The target is an oxidoreductase molybdopterin-binding domain-containing protein from Spirochaetales. The site is a patch of loops, strands and a little helix, rich in aromatic side chains, and the binder is a nanobody.

Target sequence: MWILLGLLLILSPVLAEEQQFEYLQEFEGLHITGKPFDFDMKTYRLTVTGKVDNPLSLTFDEVKALPSVKKNLTLNCPGFFTDIGTWTGVPVKVLLEKAKIRPDAKIVIFSVPDDSYRTRFPIPEATKEDMLIAYEFNGKQFHRVHGFPLRLVAGGHEGSDWVKWLQKIVVE

Starting nanobody, numbered sequentially rather than by an antibody scheme: QLQLVESGGGLVQAGGSMRLSCAASGSISDYVMGWHRQAPGKQRELVAAIKDEGTYYDDSVKGRFTISRDNTKNTVYLQMNSLKVEDTAVYYCARIQFQPPKADYWGQGTQVTVSS

Structure prediction before any mutation:
């Protein structure tokens, strides 16, 4: 007597492996935008450079060991979507204080690895309490399509300012 | 630089159909293209978007509207079926930046009016 029913359970994992992520699809409470960078986490470093007395080069674990906050903040992309949830991350102010920014510093620039996407803020704006370098959304590490390992959460600013796949912070 | 020109709008009875076209003055093949609409007194909102084979639709139009593109003609289409009075708006074609969703080029718009 041959039992052929064991194959049905295998098909479910195969279908899950074929899942594709589509532009503007909602996944894990966020809308998918942009094209992810792939990082080797053994070599990944968040850098803070420029008009600072103590340049930083932090591993992902070193970033997560810094003082962090949880904030319920709205990601607003006008004309497209609004995503609401709780972000866990390091206040930008904490990083800038650790880097010892110089008194003549004016702006902070946040960039992806190849500088193909970046945003800038005046120092007073970049140090507000809702400006975070985030690593979790709704209590979970967010997927690479949402900016893993780190993204800027710029509370009160349009989503185009919330740089995903963040690697570089430059003070000028 | 890039110009987008919508056509195909007009007056249609509820339950009817209409097809909008958007002709681009340059290549659109590597971009997200979309249709937004703006009803009187409302903000401009995304209706549909297309990138490669992937499409997005606002919930209010799913199953009724279809976005498509012909890259050889640099043209984007919006087929609108089962039209409702609530679909009355100016419809705009847009080229959309991929990483942040932000339109960097807009057409002048075409009026769609759905009468009961």

Every structure and outcome here is computed, and none is measured in the lab. Initially, the binder's CDR3 loop lies across target Tyr23, Gly34, Phe80 and Tyr117, while its framework meets target Gly79 and Phe80. Each round mutates the reference, meaning the best binder so far.

## Round 1

The predicted outcome of Val32 to Leu, Ala49 to Leu, Pro101 to Ser and Lys102 to Thr is a large loss of binding. In the reference, Val32 touches target Tyr23, and Pro101 nestles against target Thr33, Cys77, Phe80 and Phe81; the other two only graze the surface. The variant cannot be placed reliably, and no single mutation can be blamed.

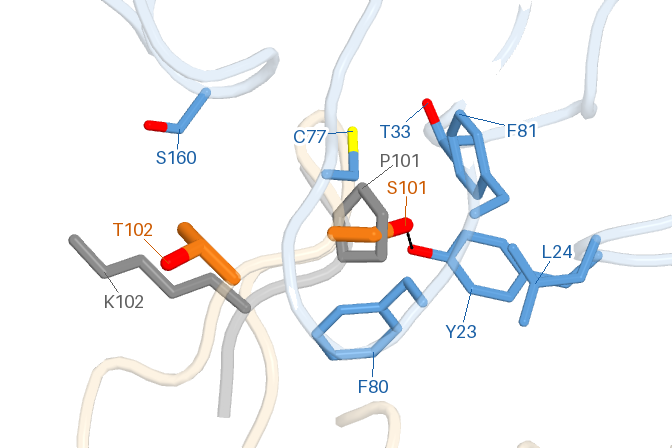
Pro101 to Ser and Lys102 to Thr near target Cys77, Phe80 and Ser160, with old side chains gray, new ones orange and target residues blue. Here and below, any dashes link polar atoms that lie close in one sampled model; only those that persist from model to model count as bonds in the text.

## Round 2

With Val32 to Ile and Phe98 to Leu in place, the binder roughly matches the reference in prediction. The pose shifts: Ile32 leaves target Tyr23, and Leu98 trades target Gly34 and Lys35 for Phe21 and Leu24. New framework hydrogen bonds to the target backbone may compensate. Neither mutation is kept.

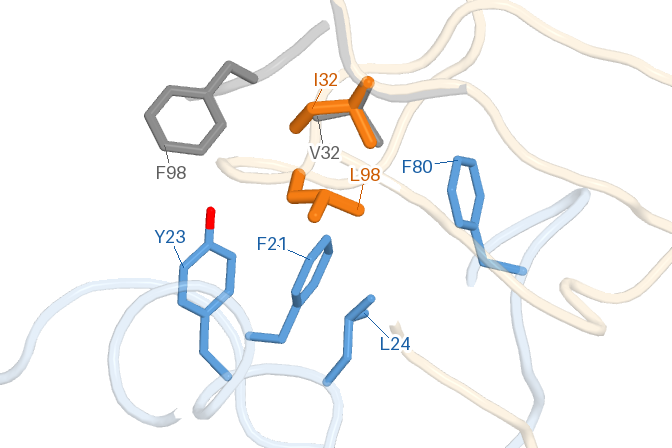
Phe98 to Leu and Val32 to Ile near target Phe21, Tyr23 and Leu24, with the old binder laid onto the new pose.

## Round 3

The Phe98 to Gln variant is predicted to perform on par with the reference, which stays. Gln98 loses the ring's packing against target Tyr23, Gly34 and Lys35 but keeps the backbone hydrogen bond to Gly34, suggesting the ring is dispensable here.

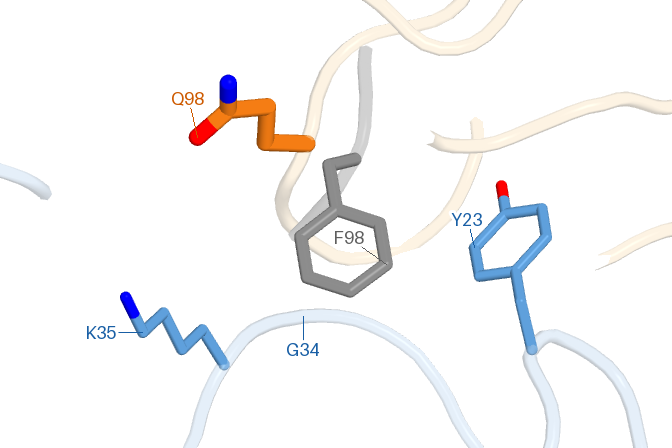
Phe98 to Gln beside target Tyr23, Gly34 and Lys35.

## Round 4

Following Phe98 to Glu and Gln99 to Tyr, the binder is expected to bind more tightly. Glu98 still holds target Tyr23 and Gly34. Tyr99 keeps glutamine's contacts with target Tyr117 and Trp165, adding packing against Lys164 and a hydrogen bond to its backbone. A ring with a polar tip plausibly suits these neighbors, though neither mutation is tested alone. Both carry forward.

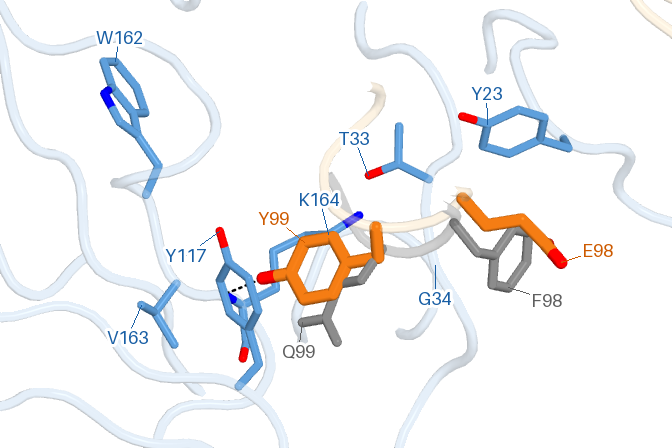
Gln99 to Tyr and Phe98 to Glu among target Tyr23, Gly34, Tyr117 and Lys164.

## Round 5

Where Gly54 to Lys and Gln97 to Phe are made, predicted affinity slips. Lys54 gains a salt bridge to target Glu22, and Phe97 retains the backbone hydrogen bond to target Tyr23, so the contacts do not explain the decline.

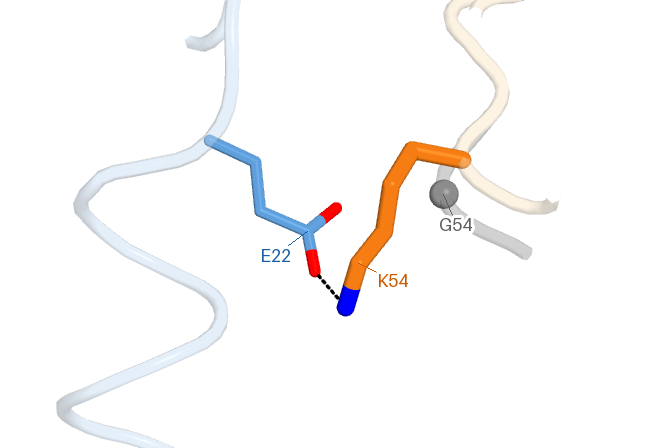
Gly54 to Lys beside target Glu22.

## Round 6

The computed outcome of Tyr56 to Phe, Tyr99 to Phe, Pro100 to Asn and Pro101 to Thr is a steep loss of binding, with no dependable pose. Phe99 lacks the hydroxyl that can bond to target Lys164, and replacing both prolines may loosen the loop that rests on target Tyr117 and Phe80.

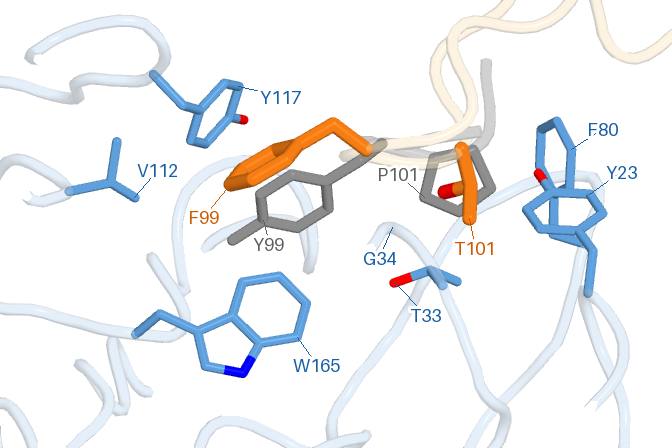
Tyr99 to Phe and Pro101 to Thr near target Phe80, Tyr117 and Trp165.

## Round 7

With Tyr99 to Met and Pro100 to Phe, the modelled binder about equals the reference. Met99 still touches target Tyr117 and Trp165 but loses the hydrogen bond to Lys164, while Phe100 adds contacts with target Gly159 and Lys164. Loss and gain may cancel, and the reference stands.

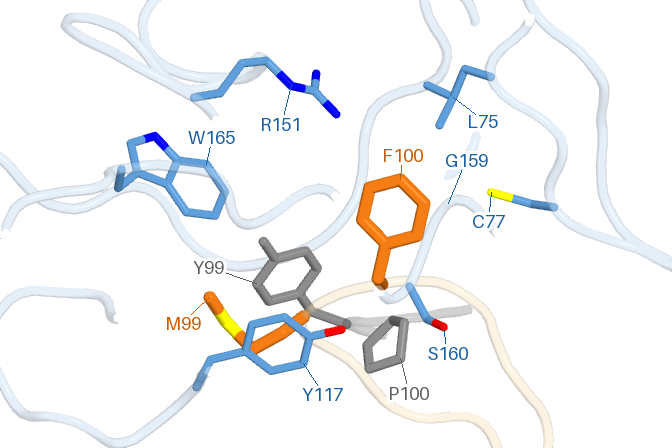
Tyr99 to Met and Pro100 to Phe near target Tyr117, Gly159 and Trp165.

## Round 8

The variant with Thr55 to Lys and Glu98 to Phe is predicted to perform far worse than the reference, and its placement is uncertain. The old contacts offer little explanation: Thr55 only brushes target Gln25, and Phe98 fits against target Tyr23 in the starting design.

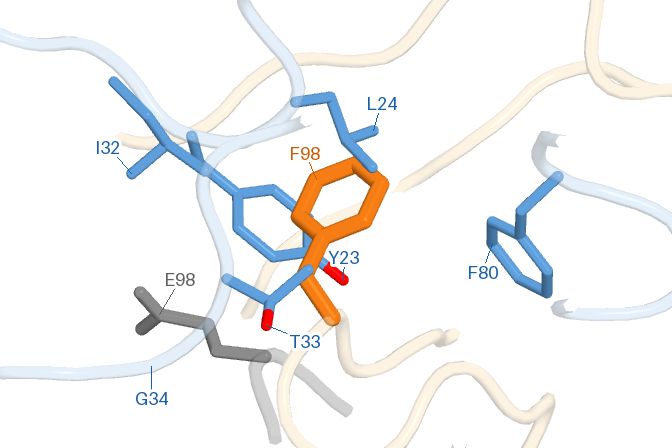
Glu98 to Phe near target Tyr23 and Gly34, with the variant laid onto the earlier pose.

## Round 9

Following Pro100 to Met, the binder is predicted to bind more tightly. Proline touches target Tyr117 and Ser160; methionine leaves Tyr117, keeps Ser160 and reaches Leu75, Gly159 and Lys164. Its long, flexible, nonpolar side chain probably fills space that proline cannot. Binder Tyr99 also gains backbone hydrogen bonds to target Thr33 and Gly34. This lone mutation earns the credit and joins the reference.

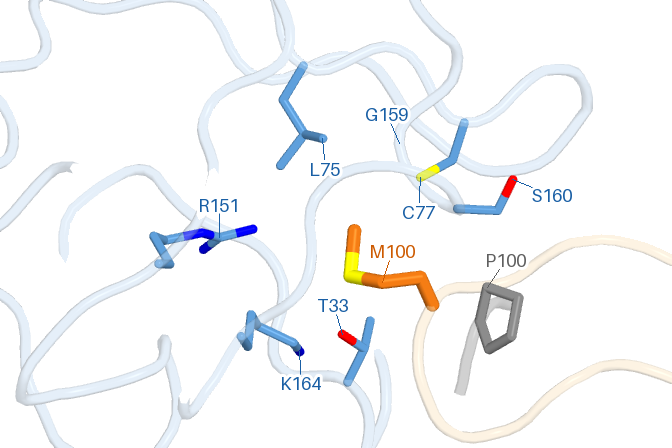
Pro100 to Met among target Leu75, Gly159, Ser160 and Lys164.

## Round 10

Where Glu53 to Gln, Gln97 to Leu, Met100 to Lys and Pro101 to Ser are made, computed affinity falls sharply. Leu97 loses the hydrogen bond to target Tyr23, Ser101 loses target Thr33, and Lys100 gives up target Leu75, Gly159 and Lys164. A positive charge may be unwelcome where methionine lay beside a target lysine.

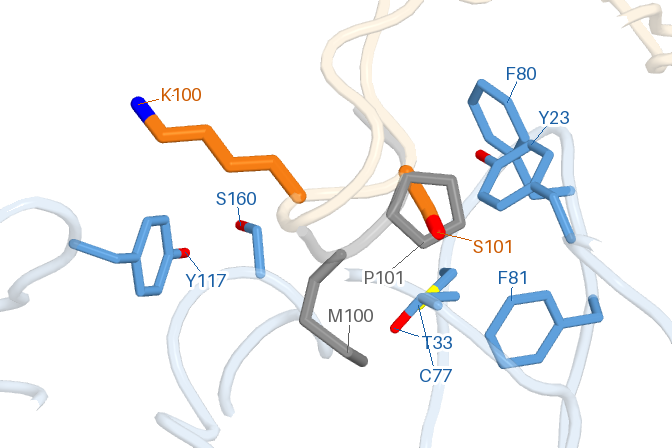
Pro101 to Ser and Met100 to Lys near target Thr33, Phe80, Tyr117 and Ser160.

## Round 11

The predicted outcome of Glu53 to Gly, Gly54 to Leu, Gln97 to Arg and Glu98 to Tyr is a gain in binding. Arg97 exchanges a backbone hydrogen bond to target Tyr23 for a bond to target Tyr117. Tyr98 keeps glutamate's contacts and adds packing against target Gly34. Binder positions 53 and 54 make no lasting contact, so arginine's reach and tyrosine's broad ring are likelier, though unproven, contributors. All four carry forward.

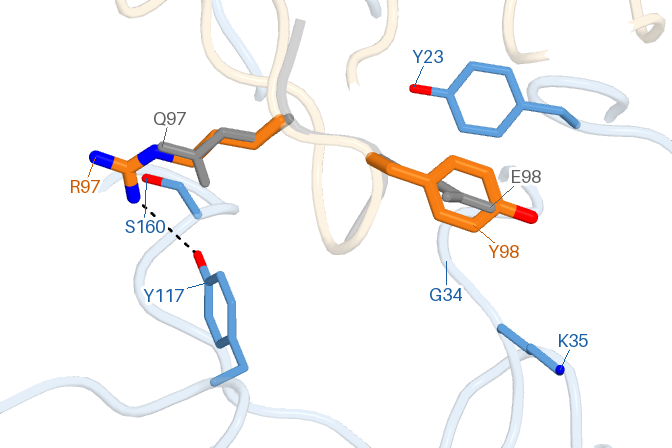
Glu98 to Tyr and Gln97 to Arg beside target Tyr23, Gly34, Lys35 and Tyr117.

## Round 12

With Tyr56 to Met, Tyr98 to His, Tyr99 to Phe and Pro101 to Asn in place, the binder is predicted to underperform the reference badly. No trustworthy pose emerges. All four original residues touch the target, and polar Asn101 may be a poor partner for target Phe80 and Phe81.

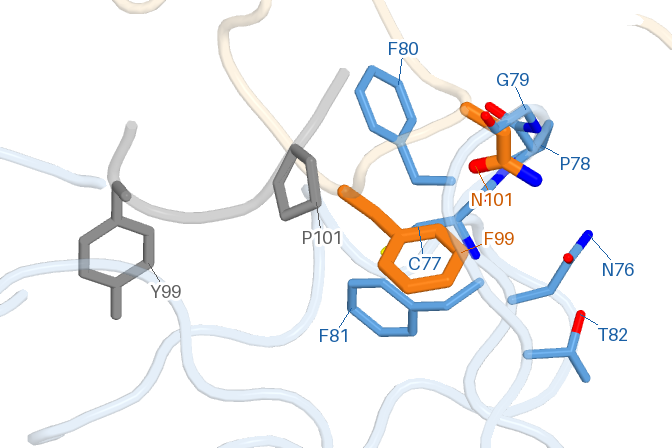
Tyr99 to Phe and Pro101 to Asn with target Cys77, Phe80 and Phe81, the variant laid onto the earlier pose.

## Round 13

The variant with Tyr98 to Leu, Tyr99 to Asn, Met100 to Asp and Pro101 to Tyr performs far worse in prediction, with no clear placement. It rewrites the loop's most heavily packed stretch, and putting a charge where Met100 meets target Leu75 could be one of several costs.

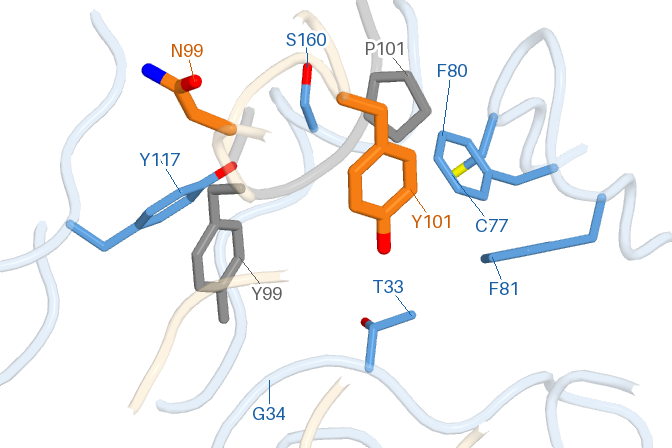
Tyr99 to Asn and Pro101 to Tyr near target Thr33, Phe80 and Tyr117.

## Round 14

Following Tyr98 to Trp and Pro101 to Ser, the binder is expected to bind much less tightly, and its pose is unresolved. Tryptophan might crowd target Tyr23, or serine might weaken the packing that proline makes against target Cys77 and Phe81.

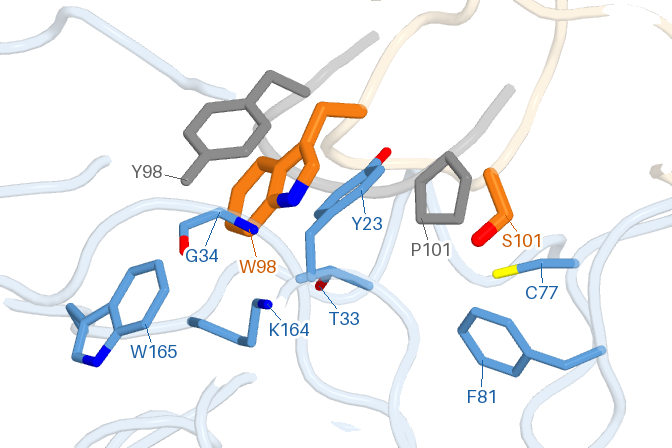
Tyr98 to Trp and Pro101 to Ser near target Tyr23, Cys77 and Phe81, with the variant laid onto the earlier pose.

## Round 15

Where Tyr99 to Ser and Pro101 to Asp are made, predicted affinity plunges, leaving no reliable complex. Serine is probably too short to replace a ring spanning target Val112, Tyr117 and Trp165, while aspartate brings charge to proline's largely nonpolar seat.

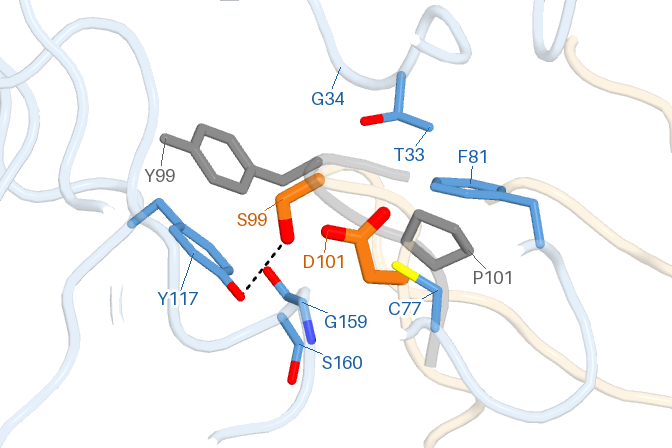
Tyr99 to Ser and Pro101 to Asp near target Cys77, Phe81 and Tyr117.

## The resulting design

The best design comes from round 11, with a confidently modelled interface and predicted binding far better than at the start. Overall, it carries Glu53 to Gly, Gly54 to Leu, Gln97 to Arg, Phe98 to Tyr, Gln99 to Tyr and Pro100 to Met.

Final sequence: QLQLVESGGGLVQAGGSMRLSCAASGSISDYVMGWHRQAPGKQRELVAAIKDGLTYYDDSVKGRFTISRDNTKNTVYLQMNSLKVEDTAVYYCARIRYYMPKADYWGQGTQVTVSS

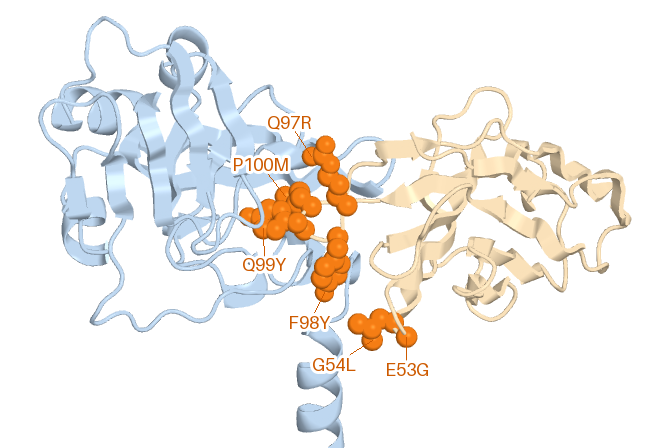
The final complex, with the target pale blue, the binder pale orange and side chains that differ from the start as orange spheres.

The predictions favor an interface carried by binder positions 97 to 101. The clearest preference is for flexible, nonpolar methionine at 100, reaching target Leu75. At 99 they favor tyrosine, packed among the target's aromatics and bonded to its Lys164 backbone. Position 98 accepts several side chains, depending on context; the best design pairs tyrosine there with Arg97, which bonds to target Tyr117. Around this core, binder His36 and Leu46 hold target Gly79 and Phe80, and binder Lys102 forms a salt bridge with target Glu158.

The predictions also favor keeping compact, rigid Pro101 against target Cys77, Phe80 and Phe81: every variant replacing it fares far worse, although each carries other mutations too. With the same caveat, they argue against serine or asparagine at binder position 99 and a charge at 100.